Client: The target is a bacterial ubiquitin-like domain-containing protein: MRNIEPLDITATDVTGQNVVNVNALDREMTVRELLESLVPRMRLPPMGNGGRPLTYQARLEREGRHLHSSEVVGEALQTSDRIMLQPTIEAGGC

The starting nanobody is: QVQLQESGGGLVQAGGSLRLSCAVSGITFSNYIMYWYRQAPGKQRELVAIIKTNGVTGYADSAKGRFTISRDNTKNTVYLQMDNLKPEDTAVYYCNAKNFDDNYWGQGTQVTVSS

A model of the two together, with the target as the first chain:
Amino acid sequence: MRNIEPLDITATDVTGQNVVNVNALDREMTVRELLESLVPRMRLPPMGNGGRPLTYQARLEREGRHLHSSEVVGEALQTSDRIMLQPTIEAGGC
Amino acid sequence: QVQLQESGGGLVQAGGSLRLSCAVSGITFSNYIMYWYRQAPGKQRELVAIIKTNGVTGYADSAKGRFTISRDNTKNTVYLQMDNLKPEDTAVYYCNAKNFDDNYWGQGTQVTVSS
């Protein structure tokens, strides 16, 4: 059955106090594209100490796991899901 | 200052037609996905139709073949054409506008279909 329901989620930072609602996600979007949109909107720092770019990853609360950047949001997420954005210590592979 | 105002509801006999309109102000209308929802007494609100910013539409099974959503970005208005109405379509119909950051609702318009 085609799912026409909007995909709405909540995103937080590691403190849990920076909370944004994210509405009507494009189900074909990748997690990478989602995070690229969220980092600036949540005003998360793009650079770490020493001026190196930070890479962020999302932790999906419902499944207790980190999302891979290539996952498709419509396959990985459900409406009312909560993700936590956290920086990685070092930029890894893609 | 954002307003979504539904109109066009009313009483109609089964088999009849109504056209709902939702006039939108206070936002850049063309950037929002528009939805119609409905809620009958004692039931949960349910999605009826969606029209995306690029004009792609979708319908709940209960609406397919009878209802048509459209939008006119020059008039900041979304429409729901409802044909072959049935008593089961009786509900308050709500207009909803969403984008990445925002989620706005109208106050609803009553549609009553008598047998």

Consultant: All structures and effects on binding here are a prediction model's estimates, presumably sensible but not measured.

Client: Numbering sequentially along each chain, what does Phe100Leu in the nanobody's CDR3 do?

Consultant: It ranks lower than the starting design, which remains our template, the best design so far. Neither has a reliable pose, so contacts cannot say why.

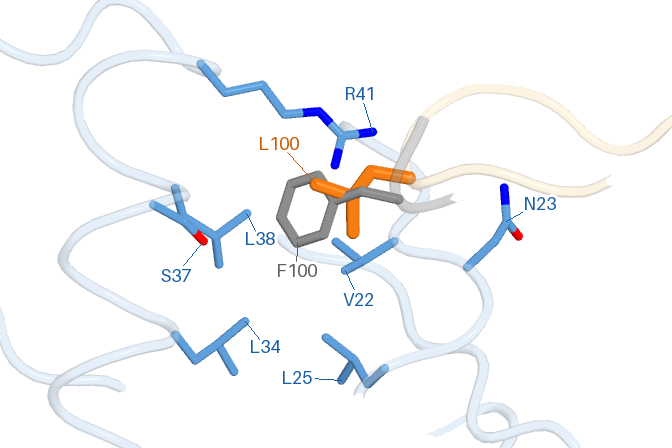
Phe100Leu near target Val22, Leu25 and Leu34, with the old side chain gray, the new one orange and target residues blue. Dashes in these pictures mark polar contacts in a single prediction; the description keeps to bonds found in a majority of the models.

Client: What about Asp101Pro, next along CDR3?

Consultant: That is predicted to impair binding. Proline removes a charge and restricts the backbone, but with both poses uncertain, neither effect can be blamed.

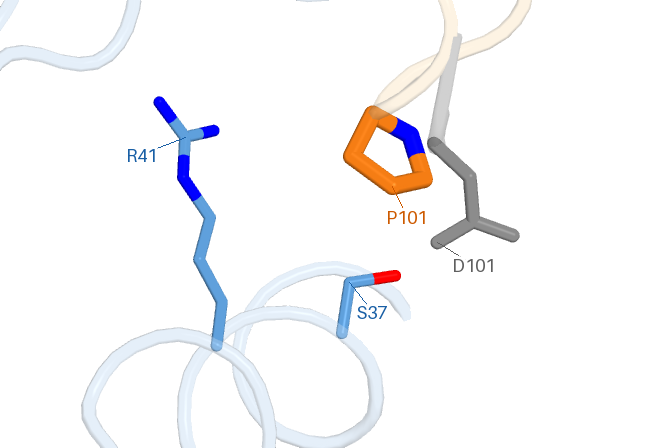
Asp101Pro near target Ser37 and Arg41, with the old binder overlaid on the new pose.

Client: And Asn99Thr with Asp101Glu, both in CDR3?

Consultant: The pair is less likely to bind, by the model. Position 99 stays polar and 101 stays acidic, and there is still no dependable interface to interpret.

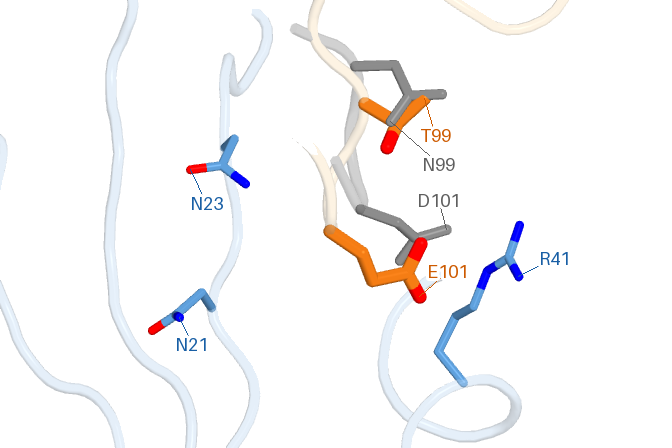
Asn99Thr and Asp101Glu near target Asn21, Asn23 and Arg41.

Client: How does Phe100Leu fare alongside Asp101Tyr?

Consultant: It ranks lower. Having an aromatic ring at 101 instead of 100 leaves the pose unresolved, and the template is unchanged.

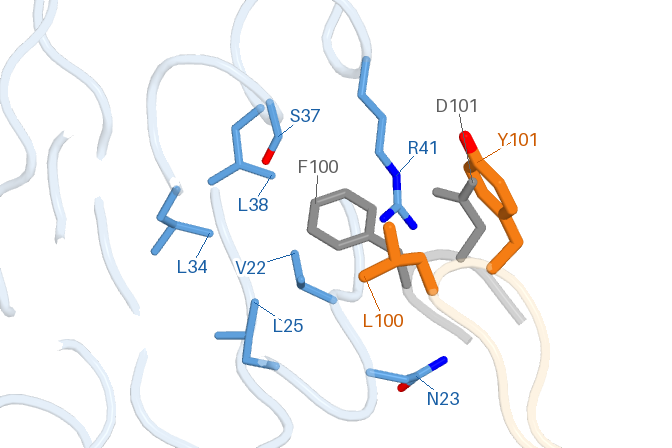
Phe100Leu and Asp101Tyr near target Val22, Asn23 and Arg41.

Client: Suppose the step is Phe100Trp?

Consultant: This is predicted to improve binding, and it becomes the template. A definite pose emerges, with Trp100 against the target's strand residue Val22, loop residues Leu25 and Met29, and helix residues Leu34, Ser37, Leu38 and Arg41. It also hydrogen-bonds with target Asn23, including backbone to backbone. The broad indole probably fills this largely hydrophobic pocket better than phenylalanine or leucine can.

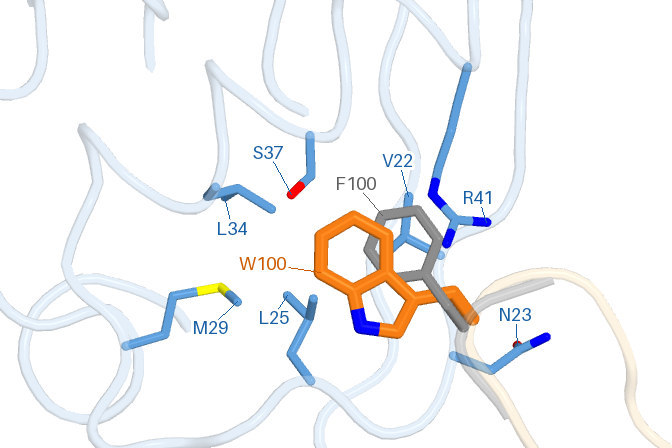
Phe100Trp among target Val22, Asn23, Leu25, Met29, Leu34, Ser37 and Arg41.

Client: What does Asp101Leu do on that template?

Consultant: It is predicted to be deleterious. Asp101 forms a salt bridge with target Arg41, which leucine cannot do, and the pose becomes uncertain. The charge pair seems useful in this version of the loop.

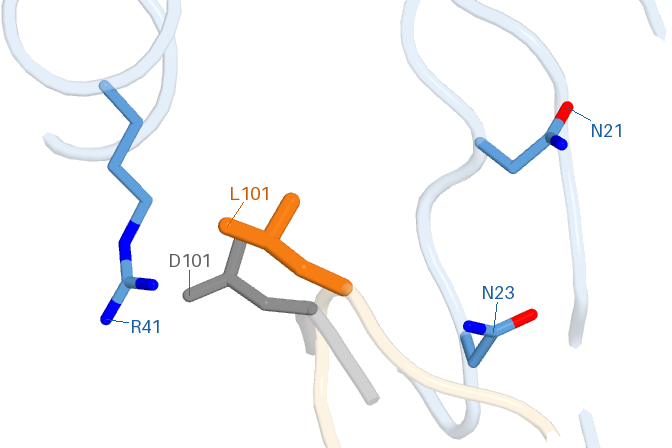
Asp101Leu near target Asn21, Asn23 and Arg41.

Client: And Asn99Tyr?

Consultant: Predicted binding is much weaker. Asn99 only grazes target Asn23, so lost contact hardly explains why the pose is no longer reliable. Perhaps the bulky ring disturbs the loop beside Trp100.

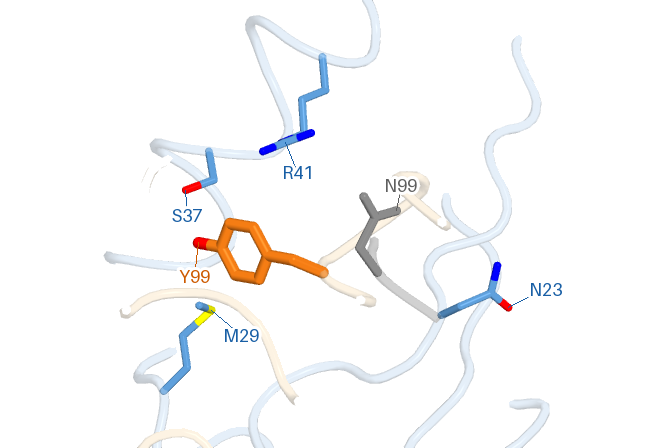
Asn99Tyr near target Asn23, Met29, Ser37 and Arg41.

Client: What about Asp101Tyr alone?

Consultant: The model ranks it lower. Like leucine, tyrosine gives up the salt bridge to target Arg41, and no clear pose remains. Asp101 stays.

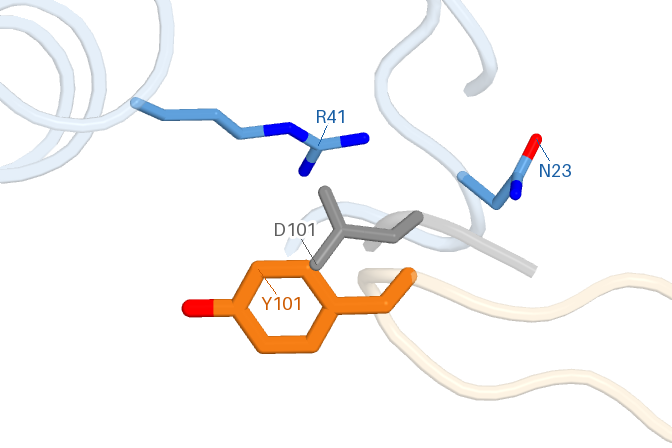
Asp101Tyr near target Asn23 and Arg41.

Client: Moving to CDR1, how does Tyr35Leu do?

Consultant: It is predicted to be neutral, so the template keeps Tyr35. Either side chain rests on target Pro6, suggesting that the contact needs no aromatic ring. Elsewhere, binder Lys98 gains contact with that proline, while binder Ile50 loses target Ile4.

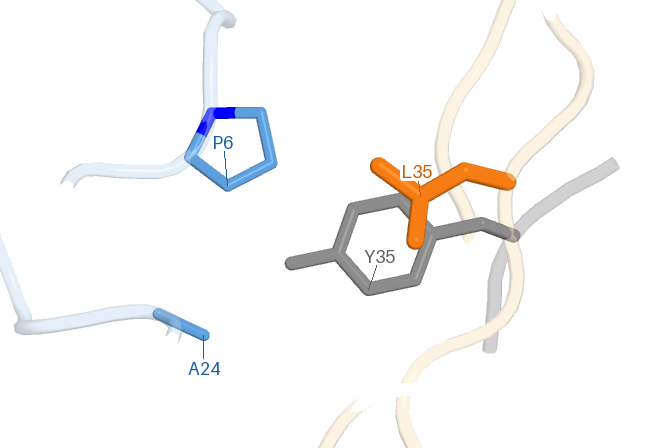
Tyr35Leu near target Pro6 and Ala24.

Client: And Tyr59Ala in CDR2?

Consultant: It ranks about the same and is not kept. Tyr59 merely brushes target Met1 and Ile4, and alanine still brushes Ile4, so the ring probably contributes little.

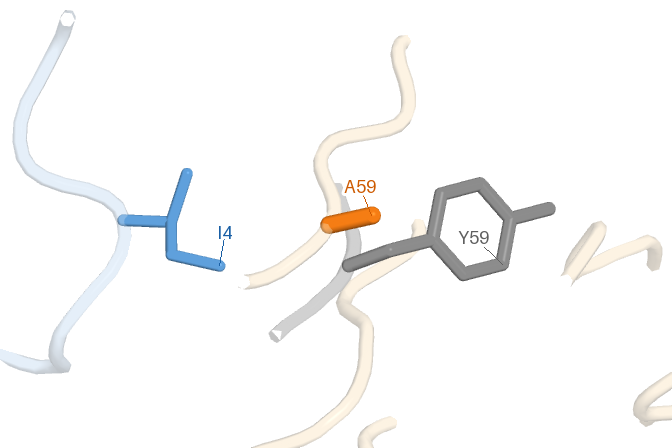
Tyr59Ala near target Ile4.

Client: What happens with Tyr35Arg?

Consultant: The design is far less likely to bind, by the model. Tyrosine's packing on target Pro6 gives way to an uncertain pose. A charged group is presumably a poor partner for proline's nonpolar ring.

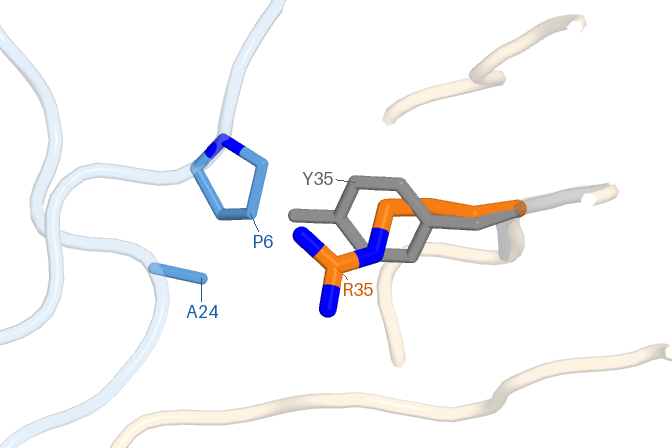
Tyr35Arg near target Pro6 and Ala24, overlaid on the template's pose.

Client: How about Lys98Pro with Asp101Leu, in CDR3?

Consultant: Together they are predicted to bind much more tightly, giving a new template. Both salt bridges go, binder Lys98 to target Asp8 and binder Asp101 to target Arg41. Pro98 retains lysine's contact with target Ala24, while Leu101 lies against target Val20, Val22 and Arg41. Binder Asn103 also picks up target Asn23.

Since Asp101Leu alone ranks lower, its value appears to depend on its surroundings. Proline may shape the loop so that leucine reaches the valines, though no step tests Lys98Pro by itself.

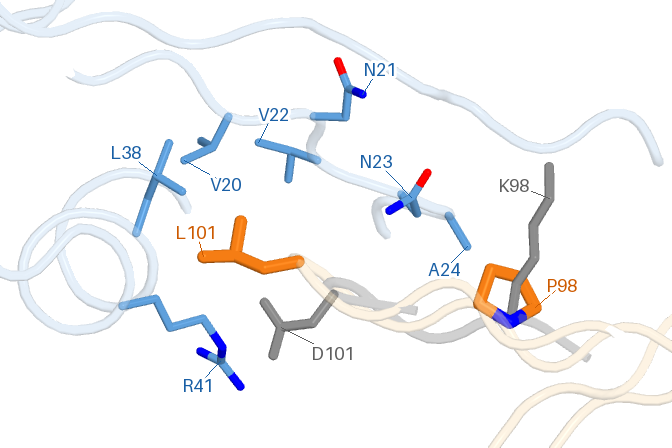
Lys98Pro and Asp101Leu near target Val20, Val22, Asn23, Ala24 and Arg41.

Client: What follows from Val56Asp in CDR2 plus Leu101Ala?

Consultant: That ranks far lower, with no trustworthy pose. Binder Val56 has no consistent target contact, whereas Leu101 covers target Val20 and Val22. Shortening the leucine is the likelier cause, but the new charge could also matter.

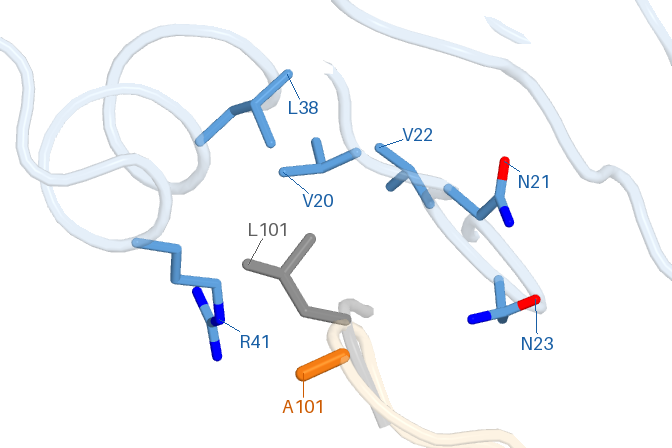
Leu101Ala near target Val20, Val22 and Arg41, overlaid on the template's pose.

Client: And Leu101Pro?

Consultant: It is predicted to be strongly deleterious, and the pose is again unclear. Proline probably lacks leucine's reach toward target Val20, Val22 and Arg41, and may distort the backbone next to Trp100.

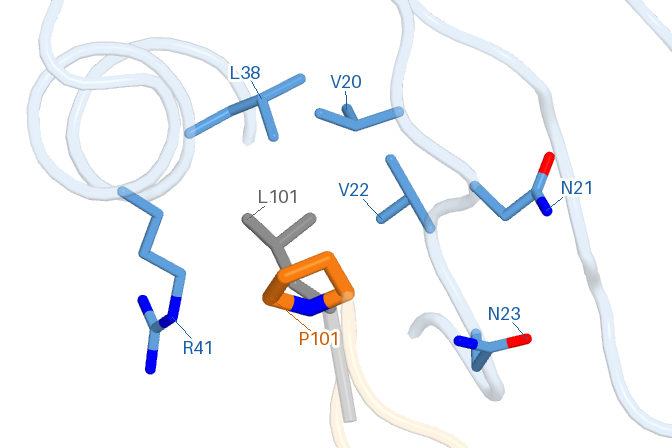
Leu101Pro near target Val20, Val22 and Arg41, overlaid on the template's pose.

Client: What does Tyr35Ile do?

Consultant: The model predicts a large improvement in binding, and this becomes the template. Isoleucine keeps tyrosine's contact with target Pro6, while binder Ile33 gains target Ala24 and binder Pro98 gains target Asn23. A more compact side chain may let the surfaces settle closer. Leucine's neutral prediction comes from an earlier template, so the difference could reflect either side-chain shape or the altered CDR3.

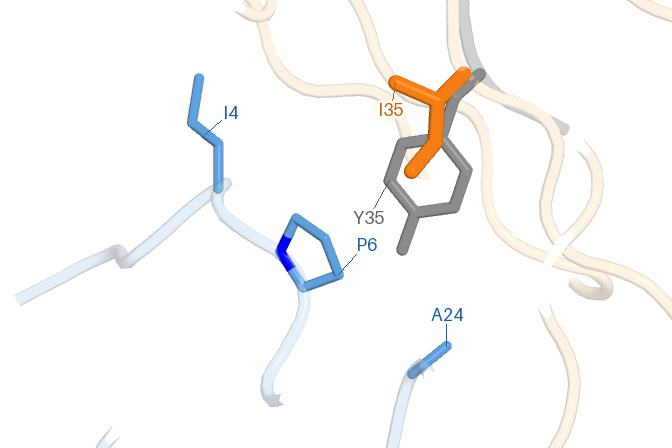
Tyr35Ile near target Ile4, Pro6 and Ala24.

Client: Suppose we combine Pro98Lys and Trp100Phe?

Consultant: Binding is predicted to be much weaker. Lys98 restores the salt bridge to target Asp8 and adds Pro6 to proline's contacts with Asn23 and Ala24. Phe100 keeps target Val22, Leu25 and Arg41, but loses Met29, Leu34, Ser37 and Leu38, and of the hydrogen bonding with Asn23 only the backbone pairing survives.

Binder Leu101 also leaves the target's valines, and binder Asn103 leaves Asn23. The salt bridge apparently cannot make up for this, though the two mutations' shares cannot be separated.

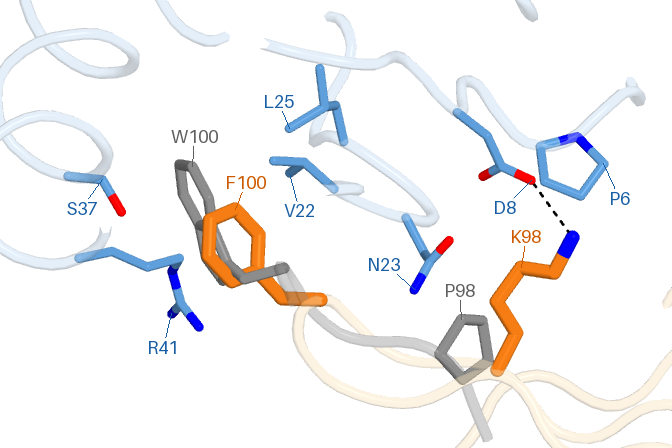
Pro98Lys and Trp100Phe near target Pro6, Asp8, Val22, Asn23, Leu25 and Arg41.

Client: And Ile35Val with Leu101Val?

Consultant: That pair ranks much lower and has no dependable pose. Each stays hydrophobic but is shorter, so Val35 may fall short of target Pro6, or Val101 of target Val20 and Val22. Either or both could be responsible.

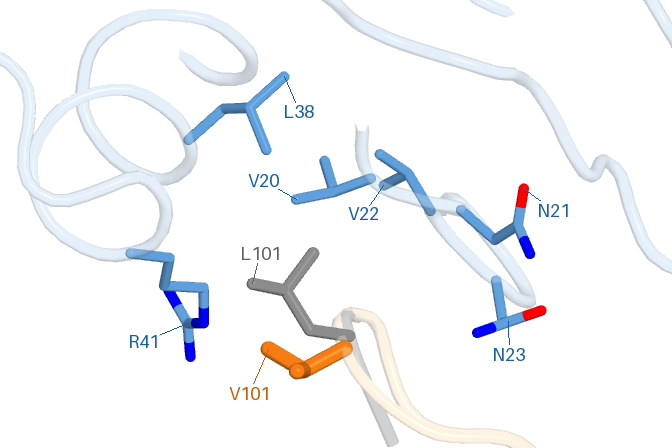
Leu101Val near target Val20, Val22 and Arg41, overlaid on the template's pose.

Client: What about Pro98Ser?

Consultant: By the model, it is far less likely to bind. Pro98 sits against target Asn23 and Ala24, whereas serine leaves the pose undefined. This mutation isolates the proline's importance in this template, plausibly through both nonpolar contact and loop rigidity.

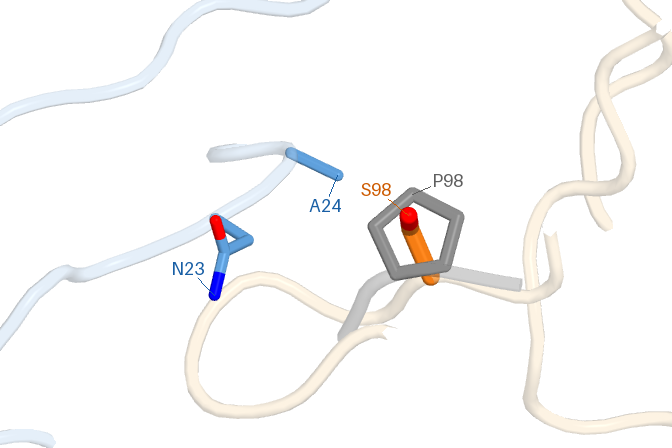
Pro98Ser near target Asn23 and Ala24, overlaid on the template's pose.

Client: Which design is best overall?

Consultant: The one carrying Tyr35Ile, Lys98Pro, Phe100Trp and Asp101Leu. It ranks far above the start and has a confidently predicted interface.

Its sequence is: QVQLQESGGGLVQAGGSLRLSCAVSGITFSNYIMIWYRQAPGKQRELVAIIKTNGVTGYADSAKGRFTISRDNTKNTVYLQMDNLKPEDTAVYYCNAPNWLDNYWGQGTQVTVSS

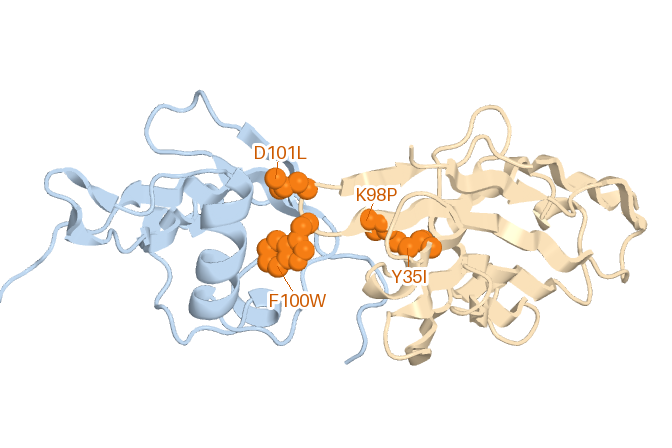
The final complex, with the target pale blue, the binder pale orange and side chains that differ from the start as orange spheres.

Client: So what does this target want from a binder?

Consultant: The predictions favor a closely fitted, mostly hydrophobic CDR3. Tryptophan at 100 spans the pocket between the target's Val22 strand and its helix from Leu34 to Arg41. Leucine at 101 covers target Val20 and Val22 when proline occupies 98; with lysine at 98, aspartate's pairing with target Arg41 is preferred. Target Asn23 is the polar anchor, hydrogen-bonding with binder Trp100 and Asp102 and touching Pro98 and Asn103.

Outside CDR3, the predictions favor isoleucine at 35 against target Pro6, accompanied by binder Ile33 on target Ala24 and framework Leu47 on target Ile4. Binder Tyr59 appears dispensable.

They disfavor arginine at 35, serine at 98, tyrosine at 99, and proline or tyrosine at 101. Smaller side chains at 100, or in place of Leu101, also look unfavorable, though much of that evidence comes from paired mutations. Regaining the salt bridge to target Asp8 is not favored when it comes with less hydrophobic packing.